Mutating a nanobody against an ImmA/IrrE family metallo-endopeptidase

The target is an ImmA/IrrE family metallo-endopeptidase from Bacillales: MDLEVDSKLQQITSTLQARAGSRVNVILESNFPGKRIAGGKYNMGTDTITMYIDEIKRQCKMLFKSLEYFYEYFTVVFAHELGHAEDQELEGLADRMDTAEDFERKQIALRIEENAWCIAKELIPDLDSNFIHEIIEESLLYYRDQVKTETVSVPACIIP

The starting nanobody, numbered sequentially like the target: EVQLVESGGGLVQPGGSLRLSCAASGFTLSRYPSAWFRQAPGKEREFVAESDTDGNIEYGASVVGRFTMSRDDSKNTVYLQMNSLRAEDTAVYYCAADLLPDAFGGIMYWGQGTLVTVSS

Folding the sequences together gives this model.
Amino acid sequence: MDLEVDSKLQQITSTLQARAGSRVNVILESNFPGKRIAGGKYNMGTDTITMYIDEIKRQCKMLFKSLEYFYEYFTVVFAHELGHAEDQELEGLADRMDTAEDFERKQIALRIEENAWCIAKELIPDLDSNFIHEIIEESLLYYRDQVKTETVSVPACIIP
Amino acid sequence: EVQLVESGGGLVQPGGSLRLSCAASGFTLSRYPSAWFRQAPGKEREFVAESDTDGNIEYGASVVGRFTMSRDDSKNTVYLQMNSLRAEDTAVYYCAADLLPDAFGGIMYWGQGTLVTVSS
């Protein structure tokens, strides 16, 4: 049938889940149904990751101008969601974020994303490190900027 | 301990109305974007409505003009008033809160869903 699930995607998710020792439930869907862009989502309440395949393809095209690296990109996005699922600090950070003031909320959001990427990197040692780094930098750009706008900093050192 | 619980689903005739409720516990619903989605049998989830943290609401094209989303922050609850119901509105309706609305990926809470059946 033309709606056959891409078996390579299922192999990627199974391989990474096994590597993480994770029992998270994994669902593949075509698009995130909301109005915002999302490649994947982790549901803390049901311990479920949903990956949005067509959105991931769109992101891959935007970042790399083609789908040449789609499977690698999907692997990185899934590893990130696994990072959330396996982050032992996540529940506590989410609780703090719920009651924190604006600036602290931004700091906690950044920490949650940093934790997820730290875990994700350990799950994908086979991928090119520059490829991973570029994706992480793009992902964290917004969160890092949110923290910087509340703290004015002077460059630590510029040596002429 | 974090929960979203939908209620108010049921069987209704075409042209009828239902009001769905989604009560949050363990977190403060108004601090996050919240949304209604629905899933008809054999289909993927579909956007119905979303409220941002400022209270601005957007609707899916298939429901605009018929459905109204609202929020009662004192009850930590969002609502979906569904009018002029049609057979194609038959679905499980889910409430969701977008804890970390990230373009890359993020964290989301979903309720268990409440079934709405529009019988014709």

All structures and changes in binding here are computed, not measured.

The first trial makes Pro33→Tyr + Phe104→Val in the binder. Pro33, in CDR1, grazes target Arg36, while Phe104, in CDR3, rests against target Tyr73, Ile135 and Ser139. In this variant, predicted binding is weaker than in the starting design, which stays the parent (the best design so far). Tyr33 reaches Arg36, but valine loses those three contacts and a backbone hydrogen bond to target Gly40. It may be too short, though the paired mutations share the result.

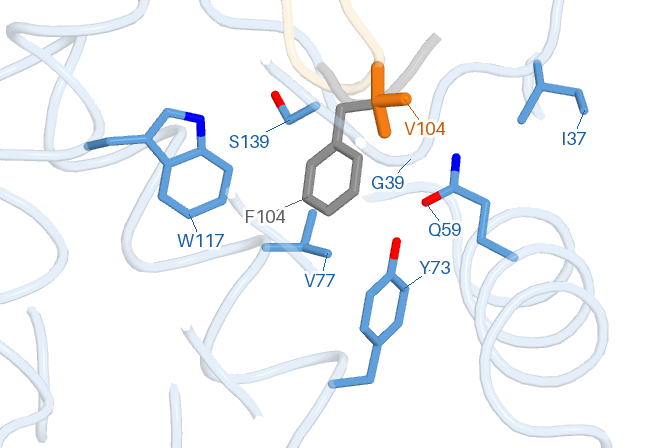
Phe104→Val near target Tyr73 and Ser139, with the old side chain gray, the new one orange and target residues blue. Dashes in these pictures mark polar contacts in a single prediction; the text follows the consensus of the predictions, so the two can differ.

Next the binder is altered by Asp98→Glu, at a CDR3 residue that forms salt bridges with target Arg36 and Lys41. Its predicted grip loosens greatly. Glutamate keeps only the Arg36 bridge, and some framework contacts disappear. The charge is unchanged, so the extra methylene probably spoils the fit.

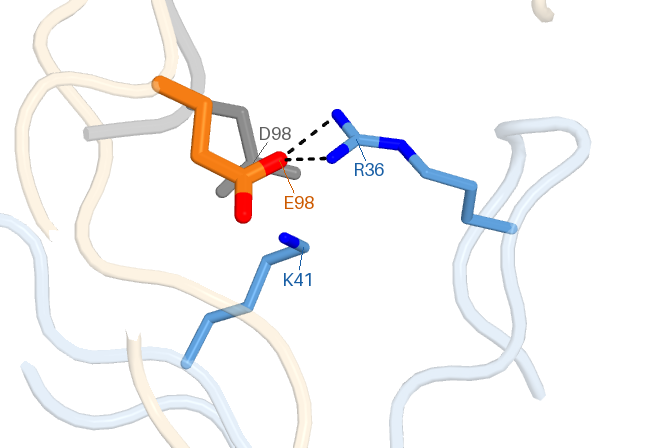
Asp98→Glu with target Arg36 and Lys41.

Ala103→Arg + Ile107→Leu changes two CDR3 residues. Ala103 bonds through its backbone to target Gly39 and Gln59, and Ile107 sits against target Met44, His84 and Leu90. Binding is expected to increase, and this becomes the parent. Arginine keeps the backbone bonds, touches target Ile37 and forms a salt bridge with target Glu138, while leucine adds target Tyr42. Either the charge pair or the fuller packing could be responsible.

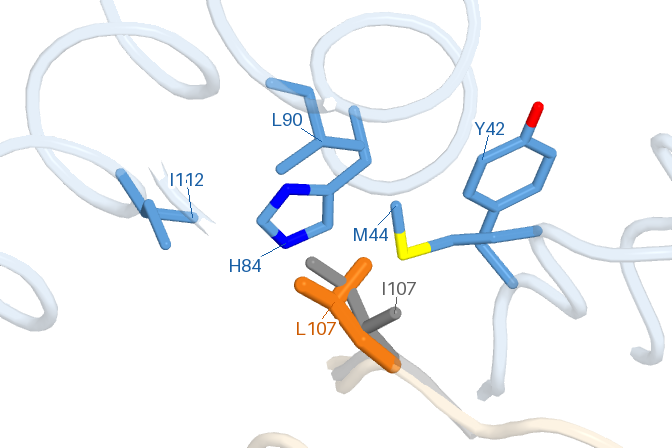
Ile107→Leu among target Tyr42, Met44, His84 and Leu90.

Asp98→Tyr + Arg103→Asn replaces the binder residues paired with target Arg36, Lys41 and Glu138. Predicted affinity: much worse. Tyrosine lies against target Phe32 and Arg36, and asparagine retains only the backbone bonds. All three salt bridges are gone, a likely cost that cannot be divided between the mutations.

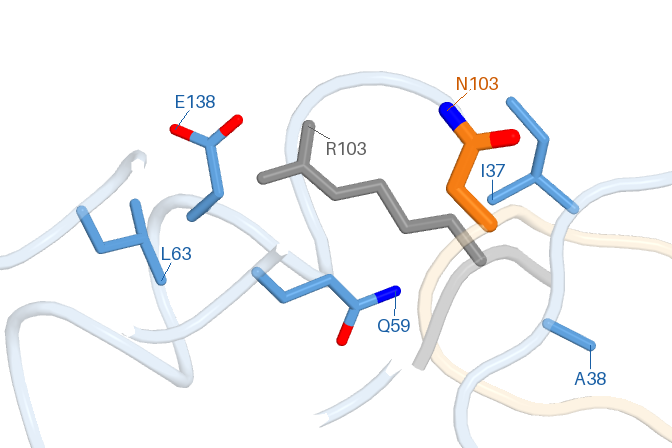
Arg103→Asn near target Ile37, Gln59 and Glu138.

In Leu99→Ile + Met108→Glu, the binder's leucine only brushes target Met44 and Met97. Its methionine touches target Phe32 and Lys41, with backbone bonds to Tyr42 and Met44. The modelled bond with the target is stronger than in the parent, so both mutations carry forward. Ile99 settles against Met44, and Glu108 keeps the backbone bonds while contacting Lys41 and target Asn43. An acid may suit the nearby lysine, but no salt bridge appears and neither mutation is tested alone.

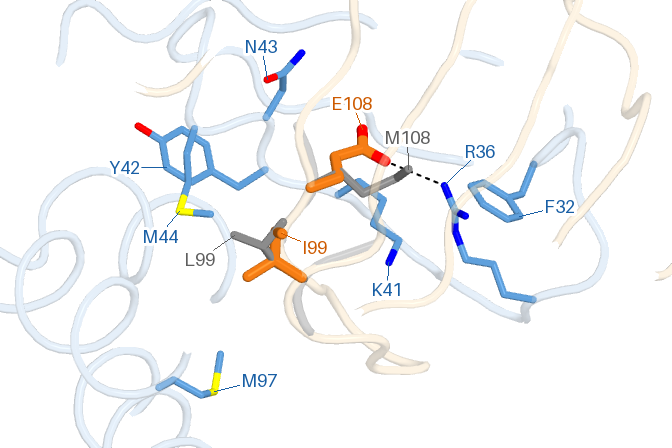
Leu99→Ile + Met108→Glu near target Lys41, Asn43 and Met44.

The binder then takes Gly105→Tyr + Leu107→Gly. Gly105 lies in light contact with target Gly40, His80, Glu81, His84 and Glu113, and Leu107 covers the patch around target Leu90. The predicted grip loosens sharply, and no reliable bound arrangement emerges. Crowding at 105 and lost hydrophobic contact at 107 are both plausible causes.

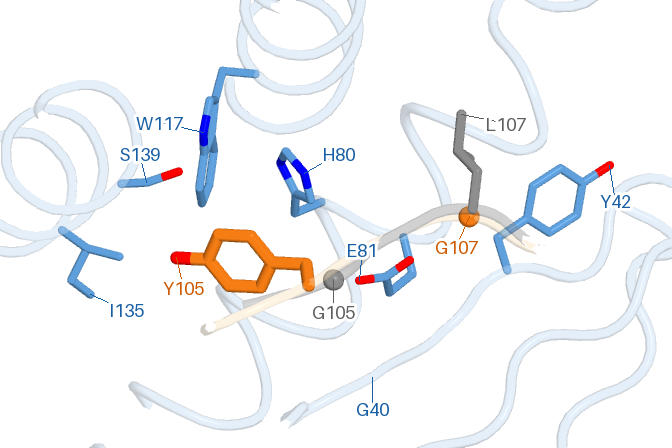
Gly105→Tyr + Leu107→Gly near target Tyr42, His80 and Glu81.

Arg31→Gly + Gly105→Trp changes the same glycine along with a CDR1 arginine, which hydrogen-bonds to the backbone of target Asp98 and Ala100 but sits near the like-charged target Arg105. Binding is expected to fall steeply. The binder cannot be placed with confidence; tryptophan may be too bulky, and the cost of losing Arg31 remains unknown.

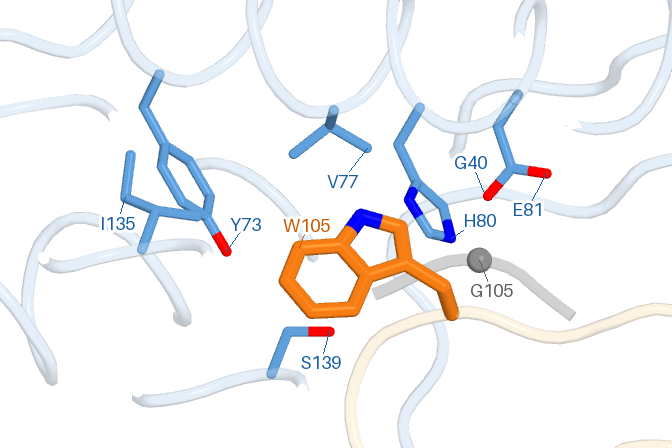
Gly105→Trp near target Val77, His80 and Glu81.

Tyr32→Arg replaces a CDR1 ring that leans on target Asp98 and hydrogen-bonds to it. Predicted affinity: worse. Arginine makes a salt bridge with that aspartate, but the ring's packing goes, as does binder Ile99's contact with target Met44. An exposed charge pair may not repay the loss of a well-seated ring.

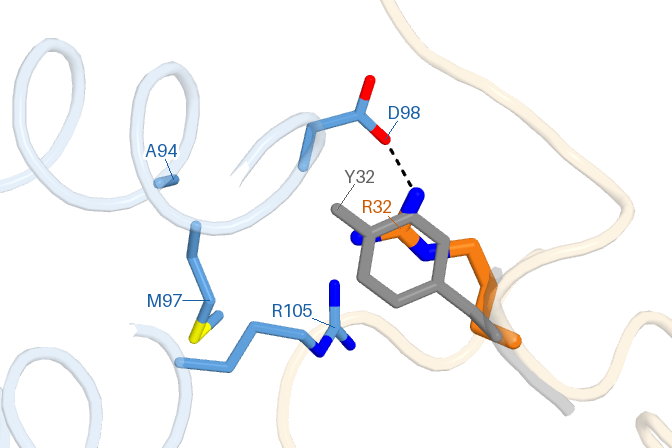
Tyr32→Arg beside target Asp98 and Arg105.

Glu108→Trp changes the binder residue lying against target Lys41 and Asn43. In this variant, the computed bond is far weaker than in the parent. Tryptophan keeps the backbone bonds and trades Asn43 for target Phe32, while the binder's framework Arg45 loses its links to target Glu29 and Tyr52. The rigid ring may shift the binder in a way that flexible methionine and glutamate do not.

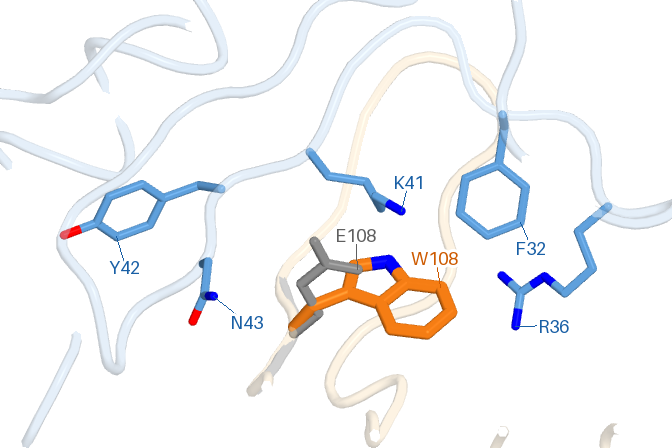
Glu108→Trp near target Phe32, Lys41 and Asn43.

The binder is altered by Leu100→Phe, where CDR3 meets target Ile112 and Glu113. Its predicted grip loosens. The ring adds target Met97, Ala109 and Tyr143, yet contacts with target Gly34, Arg36 and Tyr52 are lost elsewhere. Perhaps it displaces the binder slightly, and it offers Glu113 no polar partner.

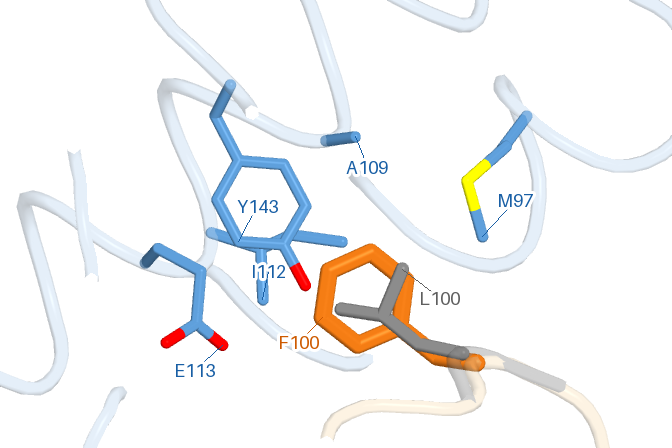
Leu100→Phe among target Met97, Ile112, Glu113 and Tyr143.

Phe104→Leu removes a binder ring that now touches target Tyr73, Glu138 and Ser139. Binding is expected to stay about level, and the parent is retained. Leucine instead meets target Val77, His80 and Trp117, with backbone bonds to both Gly39 and Gly40. This pocket apparently does not require an aromatic residue.

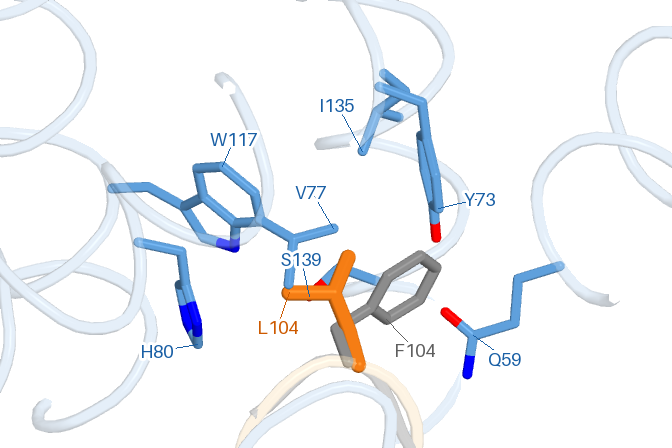
Phe104→Leu near target Tyr73, Val77, His80 and Trp117.

Phe104→Trp + Leu107→Ile enlarges that ring and restores the original residue at 107, where leucine touches target Tyr42, Met44, His84 and Leu90. Predicted affinity: worse. Tryptophan adds a hydrogen bond to target Tyr73, but isoleucine misses Tyr42, and binder Arg103 loses its bridge to target Glu138. Either mutation could be the cause.

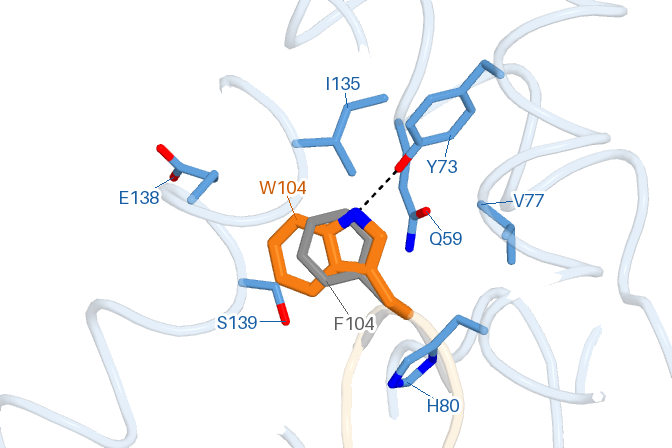
Phe104→Trp near target Tyr73, Glu138 and Ser139.

Gly105→Trp + Glu108→Trp replaces the binder's glycine near target His80 and Glu81 and its glutamate beside target Lys41. The modelled bond is far weaker than in the parent, with no dependable structure for the complex. Trp108 is already costly alone, so this says little more about 105.

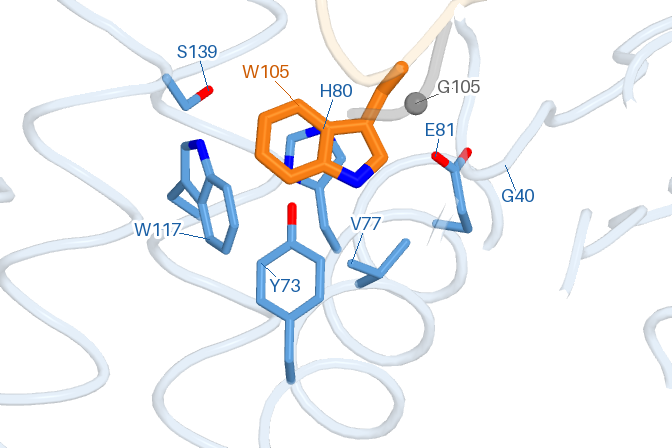
Gly105→Trp near target Gly40, His80 and Trp117.

Gly106→Tyr alters a binder residue whose backbone hydrogen-bonds to target Gly40 and Tyr42, along a β-strand. The predicted grip loosens drastically, and the binder's position becomes uncertain. This single mutation suggests that the close backbone pairing leaves little room for a side chain, or needs a conformation that favors glycine.

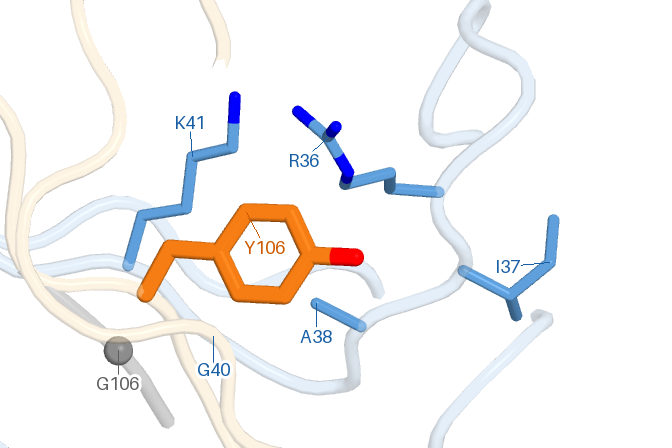
Gly106→Tyr near target Ala38, Gly40 and Lys41.

Asp102→Glu + Gly106→Lys changes that strand-pairing glycine plus a binder aspartate that hydrogen-bonds to target Tyr143, close to the like-charged Glu113. Binding is expected to decrease greatly. Again no trustworthy complex results. Losing the glycine could be enough to explain it, so Glu102 cannot be judged.

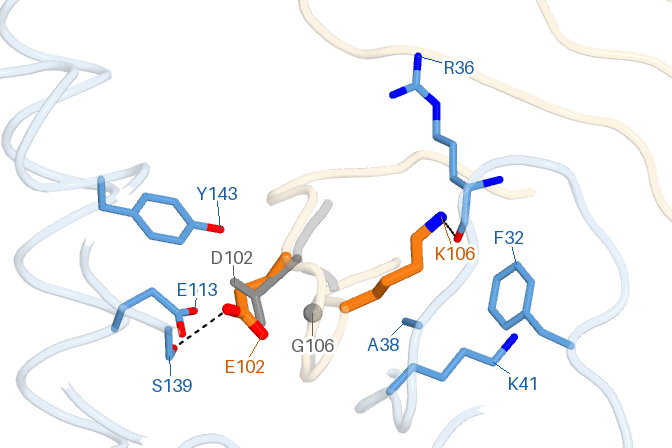
Asp102→Glu + Gly106→Lys near target Lys41, Glu113 and Tyr143.

Gly105→Arg puts a long, positive side chain where the binder skims target His80, Glu81 and Glu113. Predicted affinity: much worse. Arginine contacts target Val77, His80 and Glu81 and hydrogen-bonds to Ser139, but binder Arg103 loses its bonds to target Gly39 and Glu138. Making room seems to distort the loop, which fits the tyrosine and tryptophan results here.

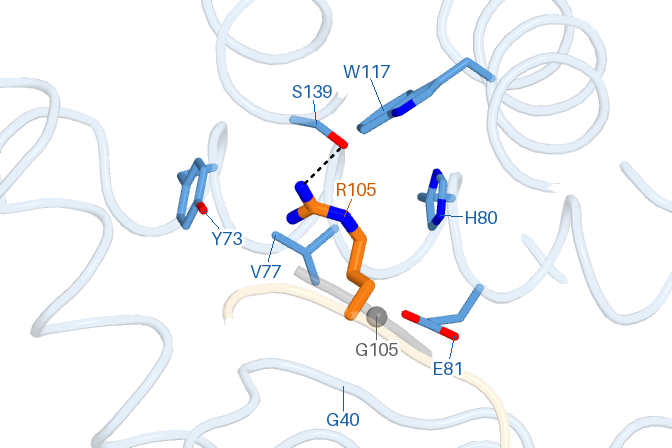
Gly105→Arg among target Val77, His80, Glu81 and Ser139.

In Thr28→His + Phe104→Tyr, the binder's CDR1 threonine hydrogen-bonds to target Asp98 through backbone and side chain, and its phenylalanine lies by target Tyr73, Glu138 and Ser139. The computed bond is about as strong as in the parent, which stays. Histidine preserves both hydrogen bonds, and tyrosine adds one to Glu138. That may merely replace bonds to water, or the two mutations may offset each other.

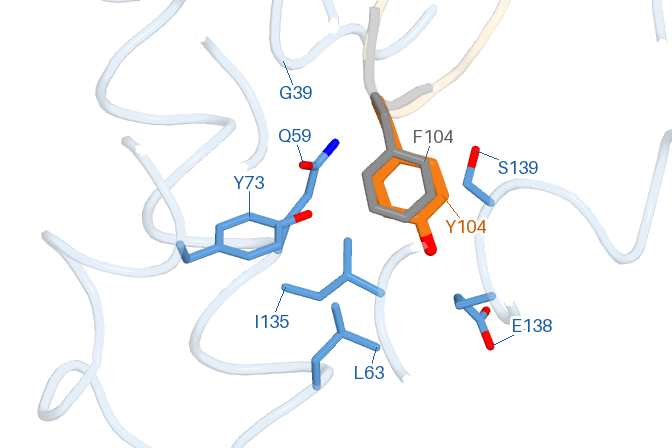
Phe104→Tyr near target Tyr73, Glu138 and Ser139.

The binder is altered by Leu100→Lys, again beside target Ile112 and Glu113. Its predicted grip tightens, making this the parent. Lysine runs along target Ala109 and Ile112, forms a salt bridge with Glu113 and hydrogen-bonds to Tyr143, although binder Asp98 loses its bridge to target Lys41. Unlike phenylalanine, it offers a flexible hydrocarbon stem with a charged tip, which probably suits this mixed surface.

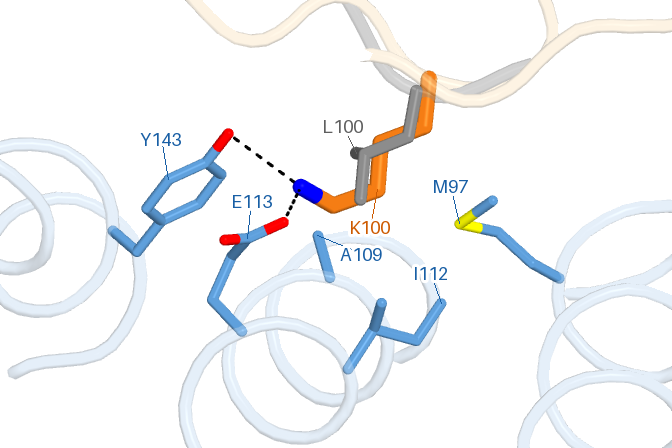
Leu100→Lys among target Ala109, Ile112, Glu113 and Tyr143.

The best design carries Leu99→Ile + Leu100→Lys + Ala103→Arg + Ile107→Leu + Met108→Glu and is predicted to bind far better than the start: EVQLVESGGGLVQPGGSLRLSCAASGFTLSRYPSAWFRQAPGKEREFVAESDTDGNIEYGASVVGRFTMSRDDSKNTVYLQMNSLRAEDTAVYYCAADIKPDRFGGLEYWGQGTLVTVSS

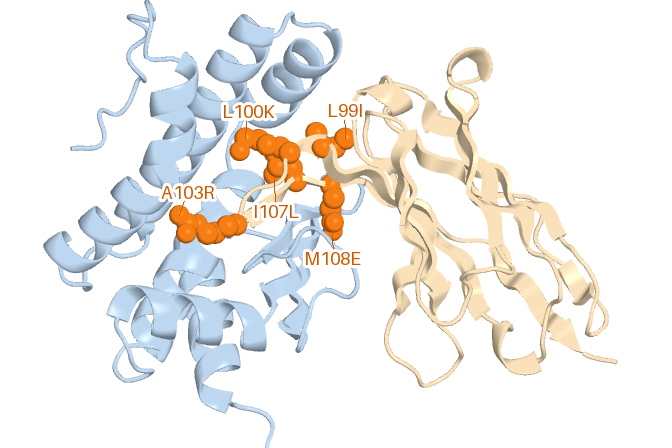
The final complex, with the target pale blue, the binder pale orange and the changed side chains as orange spheres.

The predictions favor a binder whose CDR3 pairs its backbone with the target from Gly39 to Met44, with glycines at binder positions 105 and 106. Around that core, they favor Lys100 facing target Glu113 and a short acid, Asp98, facing target Arg36. Arg103 toward target Glu138, Leu107 on the Tyr42 and Leu90 patch, Ile99 against Met44 and Glu108 beside Lys41 also belong to the favored design, though each arrived as half of a pair. Position 104 appears to want a fairly large, mostly hydrophobic residue, with phenylalanine, leucine and probably tyrosine comparable. In CDR1, Thr28, Arg31 and Tyr32 gather around target Asp98, and tyrosine is preferred to arginine at 32.

In the binder, the predictions argue against large side chains at 105 or 106, a longer acid at 98, phenylalanine at 100 and tryptophan at 108. Extra local contacts are a poor guide when they come at the expense of the rest of the interface.